# Nanobody swaps against a clostridial DUF2325 protein

The site on this DUF2325 domain-containing protein from Clostridia posed a mixed chemical problem. Hydrophobic side chains lay among an aspartate, an arginine and exposed loop backbone, so a binder had to cover nonpolar surface while offering partners to the polar groups around it.

Target sequence: MCLFLVGGDRLGNINRNLLEWGFTEIVHIDGRKSPSPKQITIPAKTDAVVVLTDFINHNTCEIIKKQAKERDIPIVFSKRSWACLACKLRTISC

Starting nanobody: QVQLVESGGGLVQPGRSLRLSCAASGYDGNFFMMAWYRQAPGKQRELVASILIGGSTKYADSVKGRFTISRDNGKNTVYLQMNSLKPEDTAVYYCNVGGREYWGQGTQVTVSS

In silico complex, binder last:
Amino acid sequence: MCLFLVGGDRLGNINRNLLEWGFTEIVHIDGRKSPSPKQITIPAKTDAVVVLTDFINHNTCEIIKKQAKERDIPIVFSKRSWACLACKLRTISC
Amino acid sequence: QVQLVESGGGLVQPGRSLRLSCAASGYDGNFFMMAWYRQAPGKQRELVASILIGGSTKYADSVKGRFTISRDNGKNTVYLQMNSLKPEDTAVYYCNVGGREYWGQGTQVTVSS
């Protein structure tokens, strides 16, 4: 079960906590890079997308939202804290 | 406070089927991930299957091809269809939502000839 994680530069305990949640693979893109269209593509095997909103540019966020919607992939927006992310991952309407 | 009510466990012969259900209440939305775990006597609790709100599933290797997890978001309910049951599947089966936060009381599944 593959998670595409966009934003943030250091995950701290988030990576371990996501694996304990049941994701088997995490693909992380640093939110500080200037993305190009070739670099902003949700991987083909992605089951869910998490966007860490603290350090993501608006254009990157909009491209990811559009791709997730087109592929019917669930997407979650959260601050870069595990407390916030766990709340969002608990429910869609958190 | 979230409450989980499991049902569908029982005693069955090897090769038979059971369907487990778990209804979540006390919460006003859909859980991002719902899961079934099991614990046999003297063993650690292990993941059996999980399902994301988008429908993506994960199975333990020991149950692939025999068990099917599904969910009904309208009823906030998760199901486990268990086919071709084996004595090794004997365990207490627990419903889990909210990551590792909310657990049902468990339902006993016993597979014995």
């Amino acid at each position: 079960m593959c998670l595409f994680l966009v934003g943030g530069d250091r995950l701290g305990n988030i990576n371990r906590n996501l694996l304990e949640w049941g994701f088997t693979e995490i693909v992380h893109i640093d939110g500080r890079k200037s993305p190009s269209p070739k670099q902003i593509t949700i991987p083909a095997k992605t089951d869910a997308v998490v966007v860490l909103t603290d350090f993501i540019n608006h254009n990157t966020c909009e491209i990811i939202k559009k791709q997730a919607k087109e592929r019917d992939i669930p997407i979650v927006f959260s601050k870069r804290s595990w407390a916030c992310l766990a709340c969002k991952l608990r429910t869609i309407s958190c | 406070q979230v409450q989980l009510v499991e049902s569908g466990g029982g005693l069955v012969q090897p090769g038979r089927s059971l369907r487990l259900s778990c209804a979540a209440s006390g919460y006003d939305g859909n859980f991002f991930m719902m899961a079934w775990y099991r614990q046999a006597p003297g063993k650690q609790r292990e993941l059996v299957a999980s399902i994301l709100i988008g429908g993506s599933t994960k199975y333990a290797d020991s149950v692939k091809g025999r068990f099917t997890i599904s969910r009904d978001n309208g009823k906030n309910t998760v199901y486990l269809q268990m086919n071709s049951l084996k004595p090794e599947d004997t365990a207490v089966y627990y419903c889990n939502v909210g990551g590792r936060e909310y657990w049902g009381q468990g339902t006993q599944v016993t597979v014995s000839s």

All structures and outcomes here came from computation, and no affinity was measured. Numbering runs sequentially along each chain. Swapped residues belong to the nanobody, and each candidate was built on, and compared with, the best design so far.

## Arg100 to Val

Arg100, in CDR3, only grazed the target's Glu20. Replacing it with a short, branched hydrocarbon was predicted to be detrimental to binding. No reliable pose emerged, and so faint an original contact did not explain the loss.

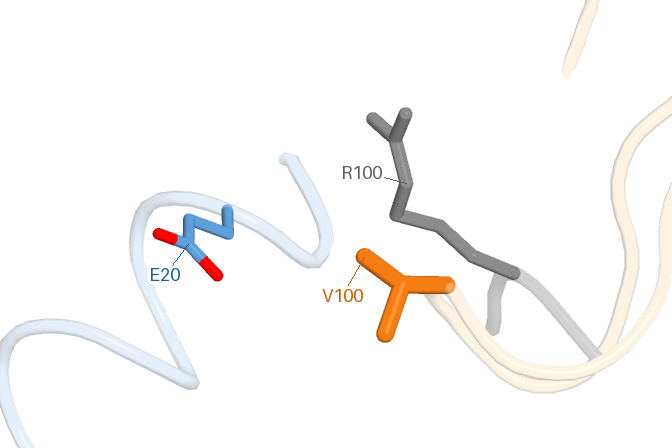
Arg100 to Val near Glu20, with the old side chain gray, the new one orange and target residues blue. Throughout, dashed lines are the polar contacts of just the one model drawn; the description keeps to bonds found in a majority of the models.

## Ser50 to Arg, Ser56 to His

In CDR2, Ser50 brushed the target's Met1, while Ser56 lay against its Asp47 and hydrogen-bonded to it. Predicted affinity went down, and the candidate could not be placed with confidence. Losing the serine's bond may have mattered, but neither swap was tested alone.

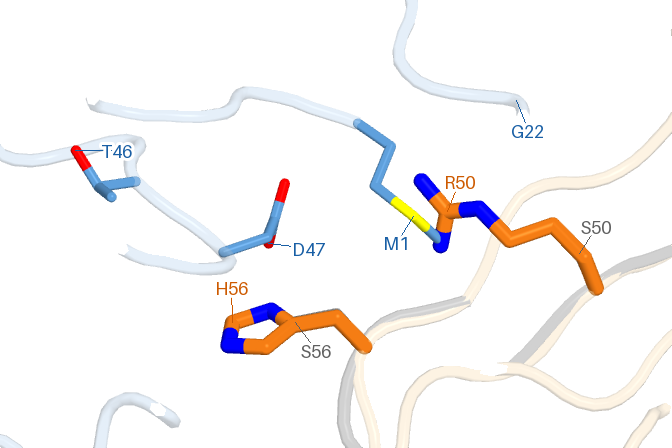
Ser50 to Arg and Ser56 to His, overlaid on the earlier pose near target Met1 and Asp47.

## Phe31 to Asn, Phe32 to Trp, Ser50 to Gly, Ile53 to Pro

Phe31 rested on the target's Thr91. Phe32 sat among its Ala48, Val76, Leu89 and Ile92, with a backbone hydrogen bond to Arg90. Ser50 skimmed target Met1, and Ile53 covered Pro74 and Ile92. Introducing these swaps gave much looser predicted binding and no dependable pose. Reshaping so much of the nonpolar face probably spoiled the fit.

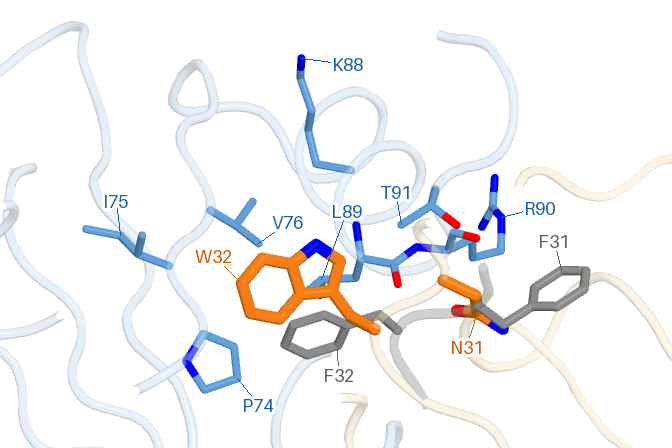
Phe31 to Asn and Phe32 to Trp near target Val76, Leu89, Arg90 and Thr91.

## Asn30 to Ile, Ile53 to Thr

Asn30 paired its backbone with that of the target's Ile92, and Ile53 leaned on Ile92 and Pro74. Of the two designs, the best so far was the better predicted binder. The candidate's pose was uncertain. Threonine would offer those hydrophobic partners less carbon, though the swap at 30 could also have contributed.

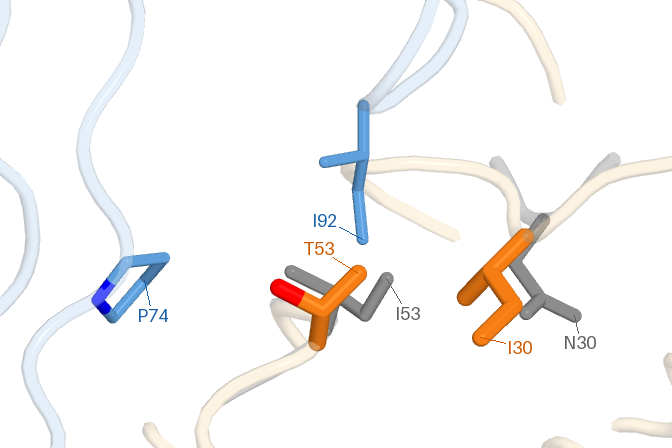
Asn30 to Ile and Ile53 to Thr near target Pro74 and Ile92.

## Tyr27 to Arg, Phe32 to Gln, Gly99 to Ser, Glu101 to Asp

Tyr27 touched and hydrogen-bonded to the target's Thr91, and Phe32 occupied the hydrophobic patch. Gly99 grazed target Trp21, while Glu101 formed a salt bridge with Arg90. The modelled grip was far looser than before, without a trustworthy pose. A polar amide in the nonpolar patch was one plausible cause among several.

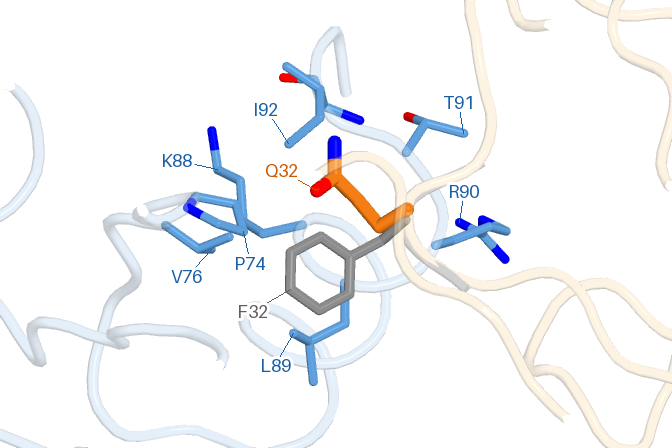
Phe32 to Gln, overlaid on the earlier pose near target Val76, Leu89 and Ile92.

## Gly29 to Tyr, Gly54 to Asn

These glycines made only glancing contact, Gly29 with the target's Ser93 and Gly54 with its Pro74. The candidate was predicted to bind far more loosely, and its placement was unresolved. The added side chains may have crowded the interface or restricted the loops.

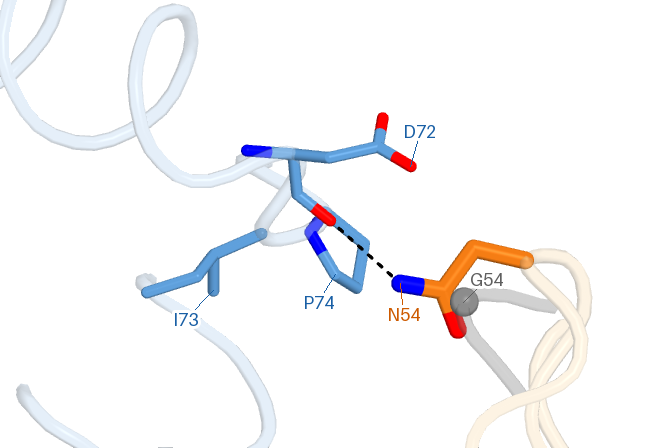
Gly54 to Asn near target Asp72, Ile73 and Pro74.

## Tyr102 to Phe

Tyr102 lay against the target's Arg90. Removing its hydroxyl was predicted to be neutral for binding, and the swap was not kept. Phe102 still rested on Arg90, and the nanobody's Phe32 picked up target Pro74. The ring apparently supplied the contact without help from the hydroxyl.

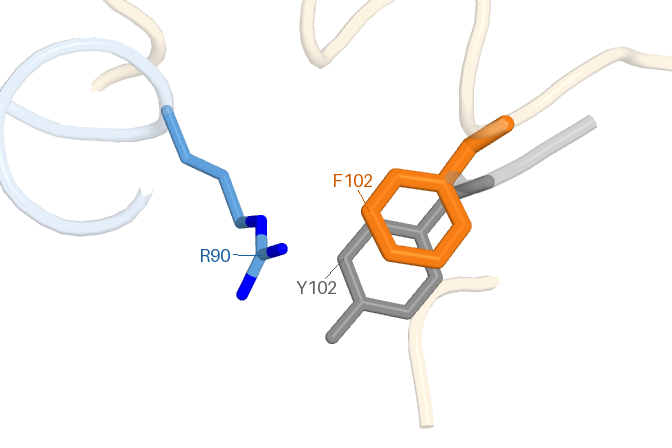
Tyr102 to Phe beside target Arg90.

## Ile53 to Phe

Ile53 bridged the target's Pro74 and Ile92. With phenylalanine there, computed affinity fell and no convincing pose was found. Hydrophobicity alone seemed insufficient, and the spot may have suited isoleucine's particular size and shape.

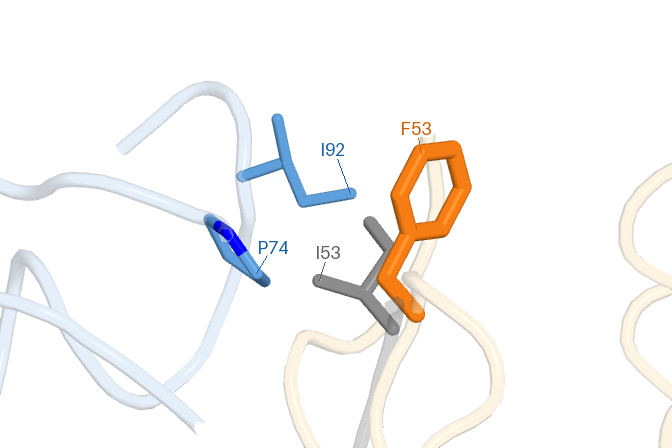
Ile53 to Phe beside target Pro74 and Ile92.

## Gly29 to Thr, Phe32 to Thr, Met33 to Leu, Gly99 to Tyr

Gly29 and Gly99 skimmed the target's Ser93 and Trp21, respectively. Phe32 filled the patch around target Leu89, and Met33 touched Trp21 and Phe23. The swaps brought much looser modelled binding, with no settled pose. Threonine may have underfilled the patch, although the other changes clouded that reading.

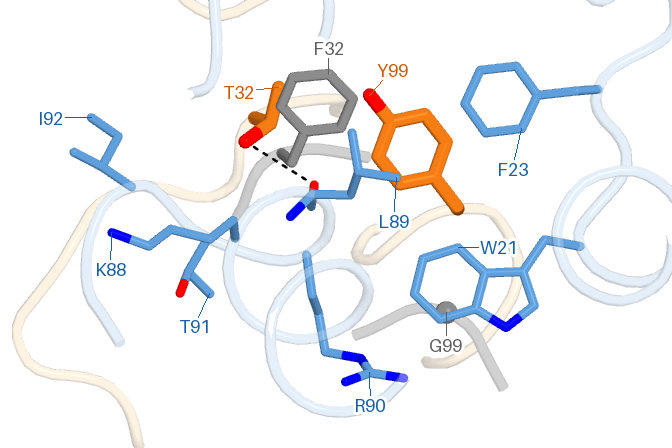
Phe32 to Thr and Gly99 to Tyr near target Trp21, Phe23, Leu89 and Ile92.

## Phe32 to Met, Glu101 to Gln

Phe32 contacted the target's Ala48, Val76, Leu89 and Ile92, and Glu101 paired with the charge of Arg90. Neither design was the clearly better predicted binder, so the starting design stayed. Met32 reached target Pro74 and Leu89, while Gln101 lay against Arg90 and hydrogen-bonded to it. Together, a flexible hydrophobe and a neutral amide seemed adequate substitutes for the ring and the charge.

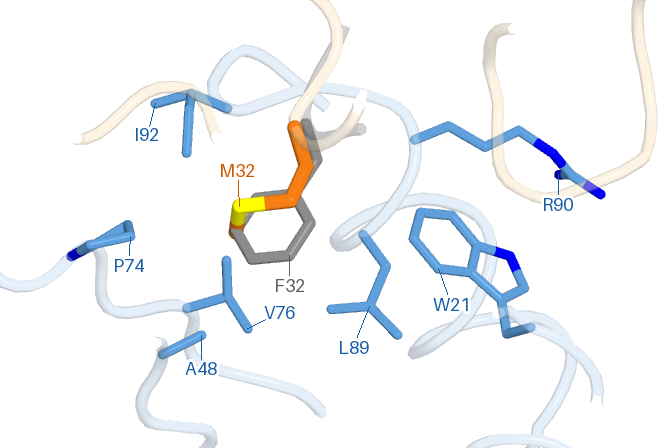
Phe32 to Met among target Ala48, Pro74, Val76, Leu89 and Ile92.

## Tyr27 to Ala, Gly29 to Ser, Ser56 to Arg, Lys58 to Arg

Tyr27 bonded to the target's Thr91, Gly29 brushed Ser93, Ser56 bonded to Asp47, and Lys58 rested on Thr24. The predicted grip was tighter than before, and this became the best design so far.

Ala27 made no lasting contact, but Ser29 hydrogen-bonded to target Thr91 and to both the side chain and backbone of Ser93. Arg56 lay along target Asp47 and bonded to the backbone of Arg71, while Arg58 touched Met1 and formed a salt bridge with Asp47. Elsewhere in the nanobody, Asp28 bonded to target Ser93, and Phe32 gained Pro74 as Ile53 lost it. Better polar pairing at both edges of the site probably helped, though no swap could be credited alone.

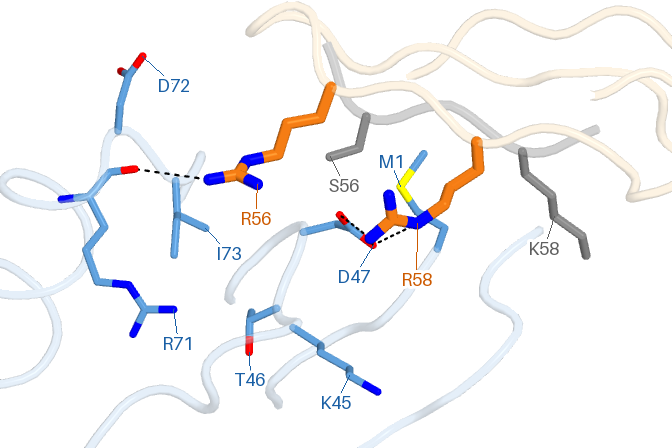
Ser56 to Arg and Lys58 to Arg near target Met1, Asp47 and Arg71.

## Ser50 to Trp

Ser50 scarcely reached the target's Met1. The tryptophan candidate was predicted to bind more tightly and was carried forward. Trp50 covered target Met1 and Asp47, and the nanobody's Arg56 bonded to the backbone of Thr46. The broad indole probably filled space that serine had left empty. That apparently outweighed the loss of the bonds from Asp28 to target Ser93 and Ser29 to Thr91, and of Met33's contact with Phe23.

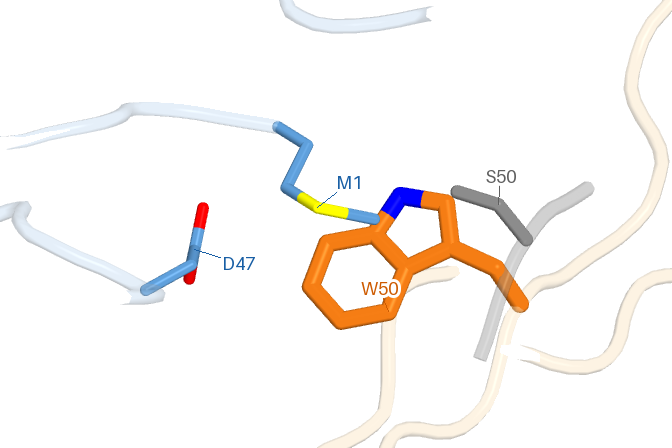
Ser50 to Trp beside target Met1 and Asp47.

## Asn30 to Leu, Tyr102 to Lys

Asn30 held its backbone bond to the target's Ile92, while Tyr102 by now only grazed Arg90. The pair was predicted to harm binding. Leu30 kept the bond and added packing on Ile92, but Lys102 found no stable partner. The nanobody's Gly99 and Arg100 gained contact with target Trp21 and Glu20, and Arg56 moved from the backbone of Thr46 to that of Arg71. A positive charge near Arg90 may have been unfavorable, but the contacts did not settle the cause.

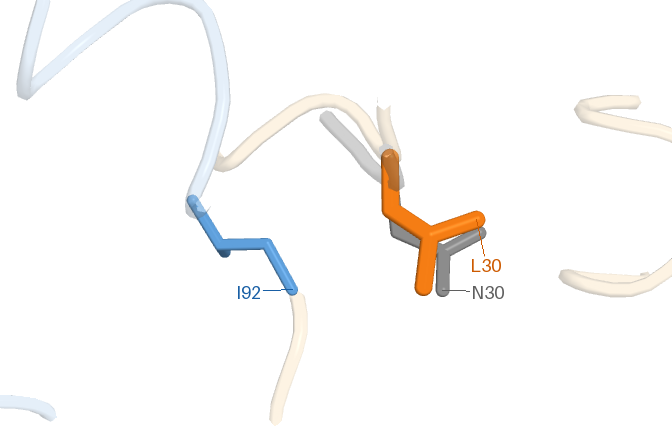
Asn30 to Leu beside target Ile92.

## Phe31 to Tyr, Gly98 to Ser

Phe31 now leaned on the target's Arg90, and Gly98 lightly touched Arg90 and Trp21. Predicted affinity dropped sharply, leaving no credible pose. Both swaps added a hydroxyl near Arg90, where there may have been little room.

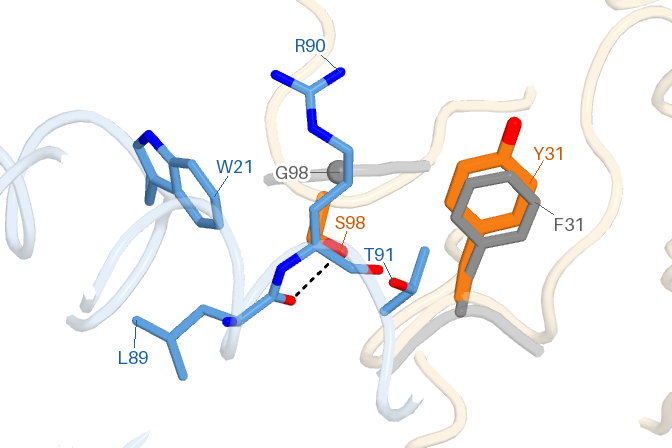
Phe31 to Tyr and Gly98 to Ser near target Trp21, Arg90 and Thr91.

## Asn30 to Thr, Arg100 to Pro

Both residues made backbone-to-backbone hydrogen bonds, Asn30 with the target's Ile92 and Arg100 with its Trp21. Introducing the pair gave tighter predicted binding and a new best design so far.

Thr30 kept its bond and also nestled against Ile92, whereas Pro100 only brushed target Glu20. The backbones of the nanobody's Val97 and Gly98 bonded to target Arg90, and Ser29 regained Thr91, though Met33 lost Trp21. Proline may have set CDR3 in a useful shape that valine had not, but its effect was not separated from threonine's.

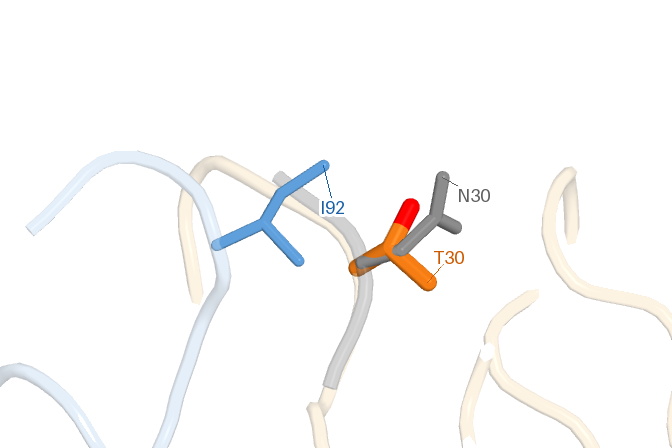
Asn30 to Thr beside target Ile92.

## Thr30 to His

Thr30 engaged the target's Ile92 through both backbone and side chain. Of the two designs, the threonine version was by far the better predicted binder. His30 retained those contacts and added a backbone bond to target Thr91, which the nanobody's Asp28 also touched. However, neighboring Ser29 lost its hydrogen bonds to Thr91 and Ser93. The larger ring probably shifted the loop and broke that network.

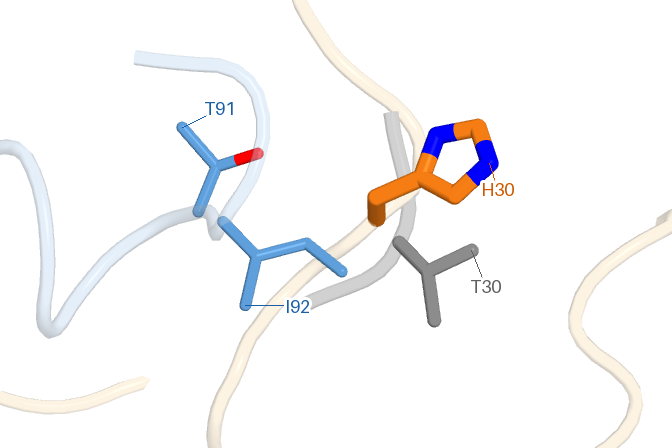
Thr30 to His beside target Thr91 and Ile92.

## The final design

The best design overall carried Ala27, Ser29, Thr30, Trp50, Arg56, Arg58 and Pro100. It was predicted to bind far better than the start, with moderate confidence in the modelled interface.

Final nanobody: QVQLVESGGGLVQPGRSLRLSCAASGADSTFFMMAWYRQAPGKQRELVAWILIGGRTRYADSVKGRFTISRDNGKNTVYLQMNSLKPEDTAVYYCNVGGPEYWGQGTQVTVSS

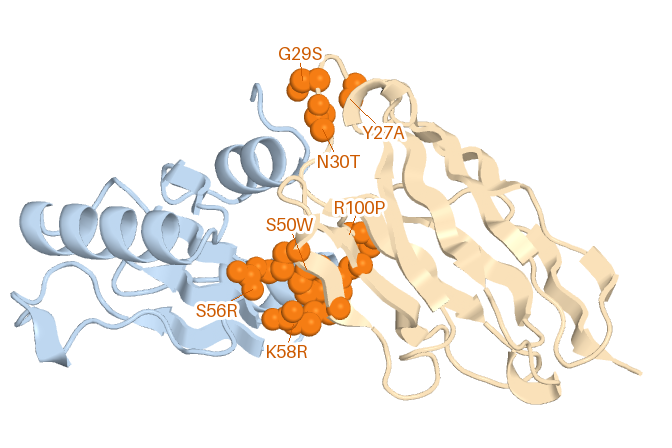
The final complex, with the target pale blue, the nanobody pale orange and side chains that differ from the start as orange spheres.

## What the predictions favor

The predictions favor a hydrophobic center, with Phe32 on the target's Ala48, Pro74, Val76 and Leu89, Ile53 on its Ile92, and Met33 on its Met1 and Phe23. Methionine was tolerated at 32 alongside Gln101. Around target Met1 and Asp47, they favor Trp50 beside Leu52, flanked by arginines at 56 and 58.

Along target Thr91 to Ser93, the preference is for a small hydroxyl at 29 and a compact threonine at 30. Target Arg90 is best met by rings at 31 and 102, a hydrogen-bond acceptor at 101 and the backbone of CDR3.

The models argue against phenylalanine at 53 and histidine at 30. More tentatively, because these swaps came in groups, they also discourage polar or oversized residues at 32, lysine at 102, and added side chains at glycines 54, 98 and 99.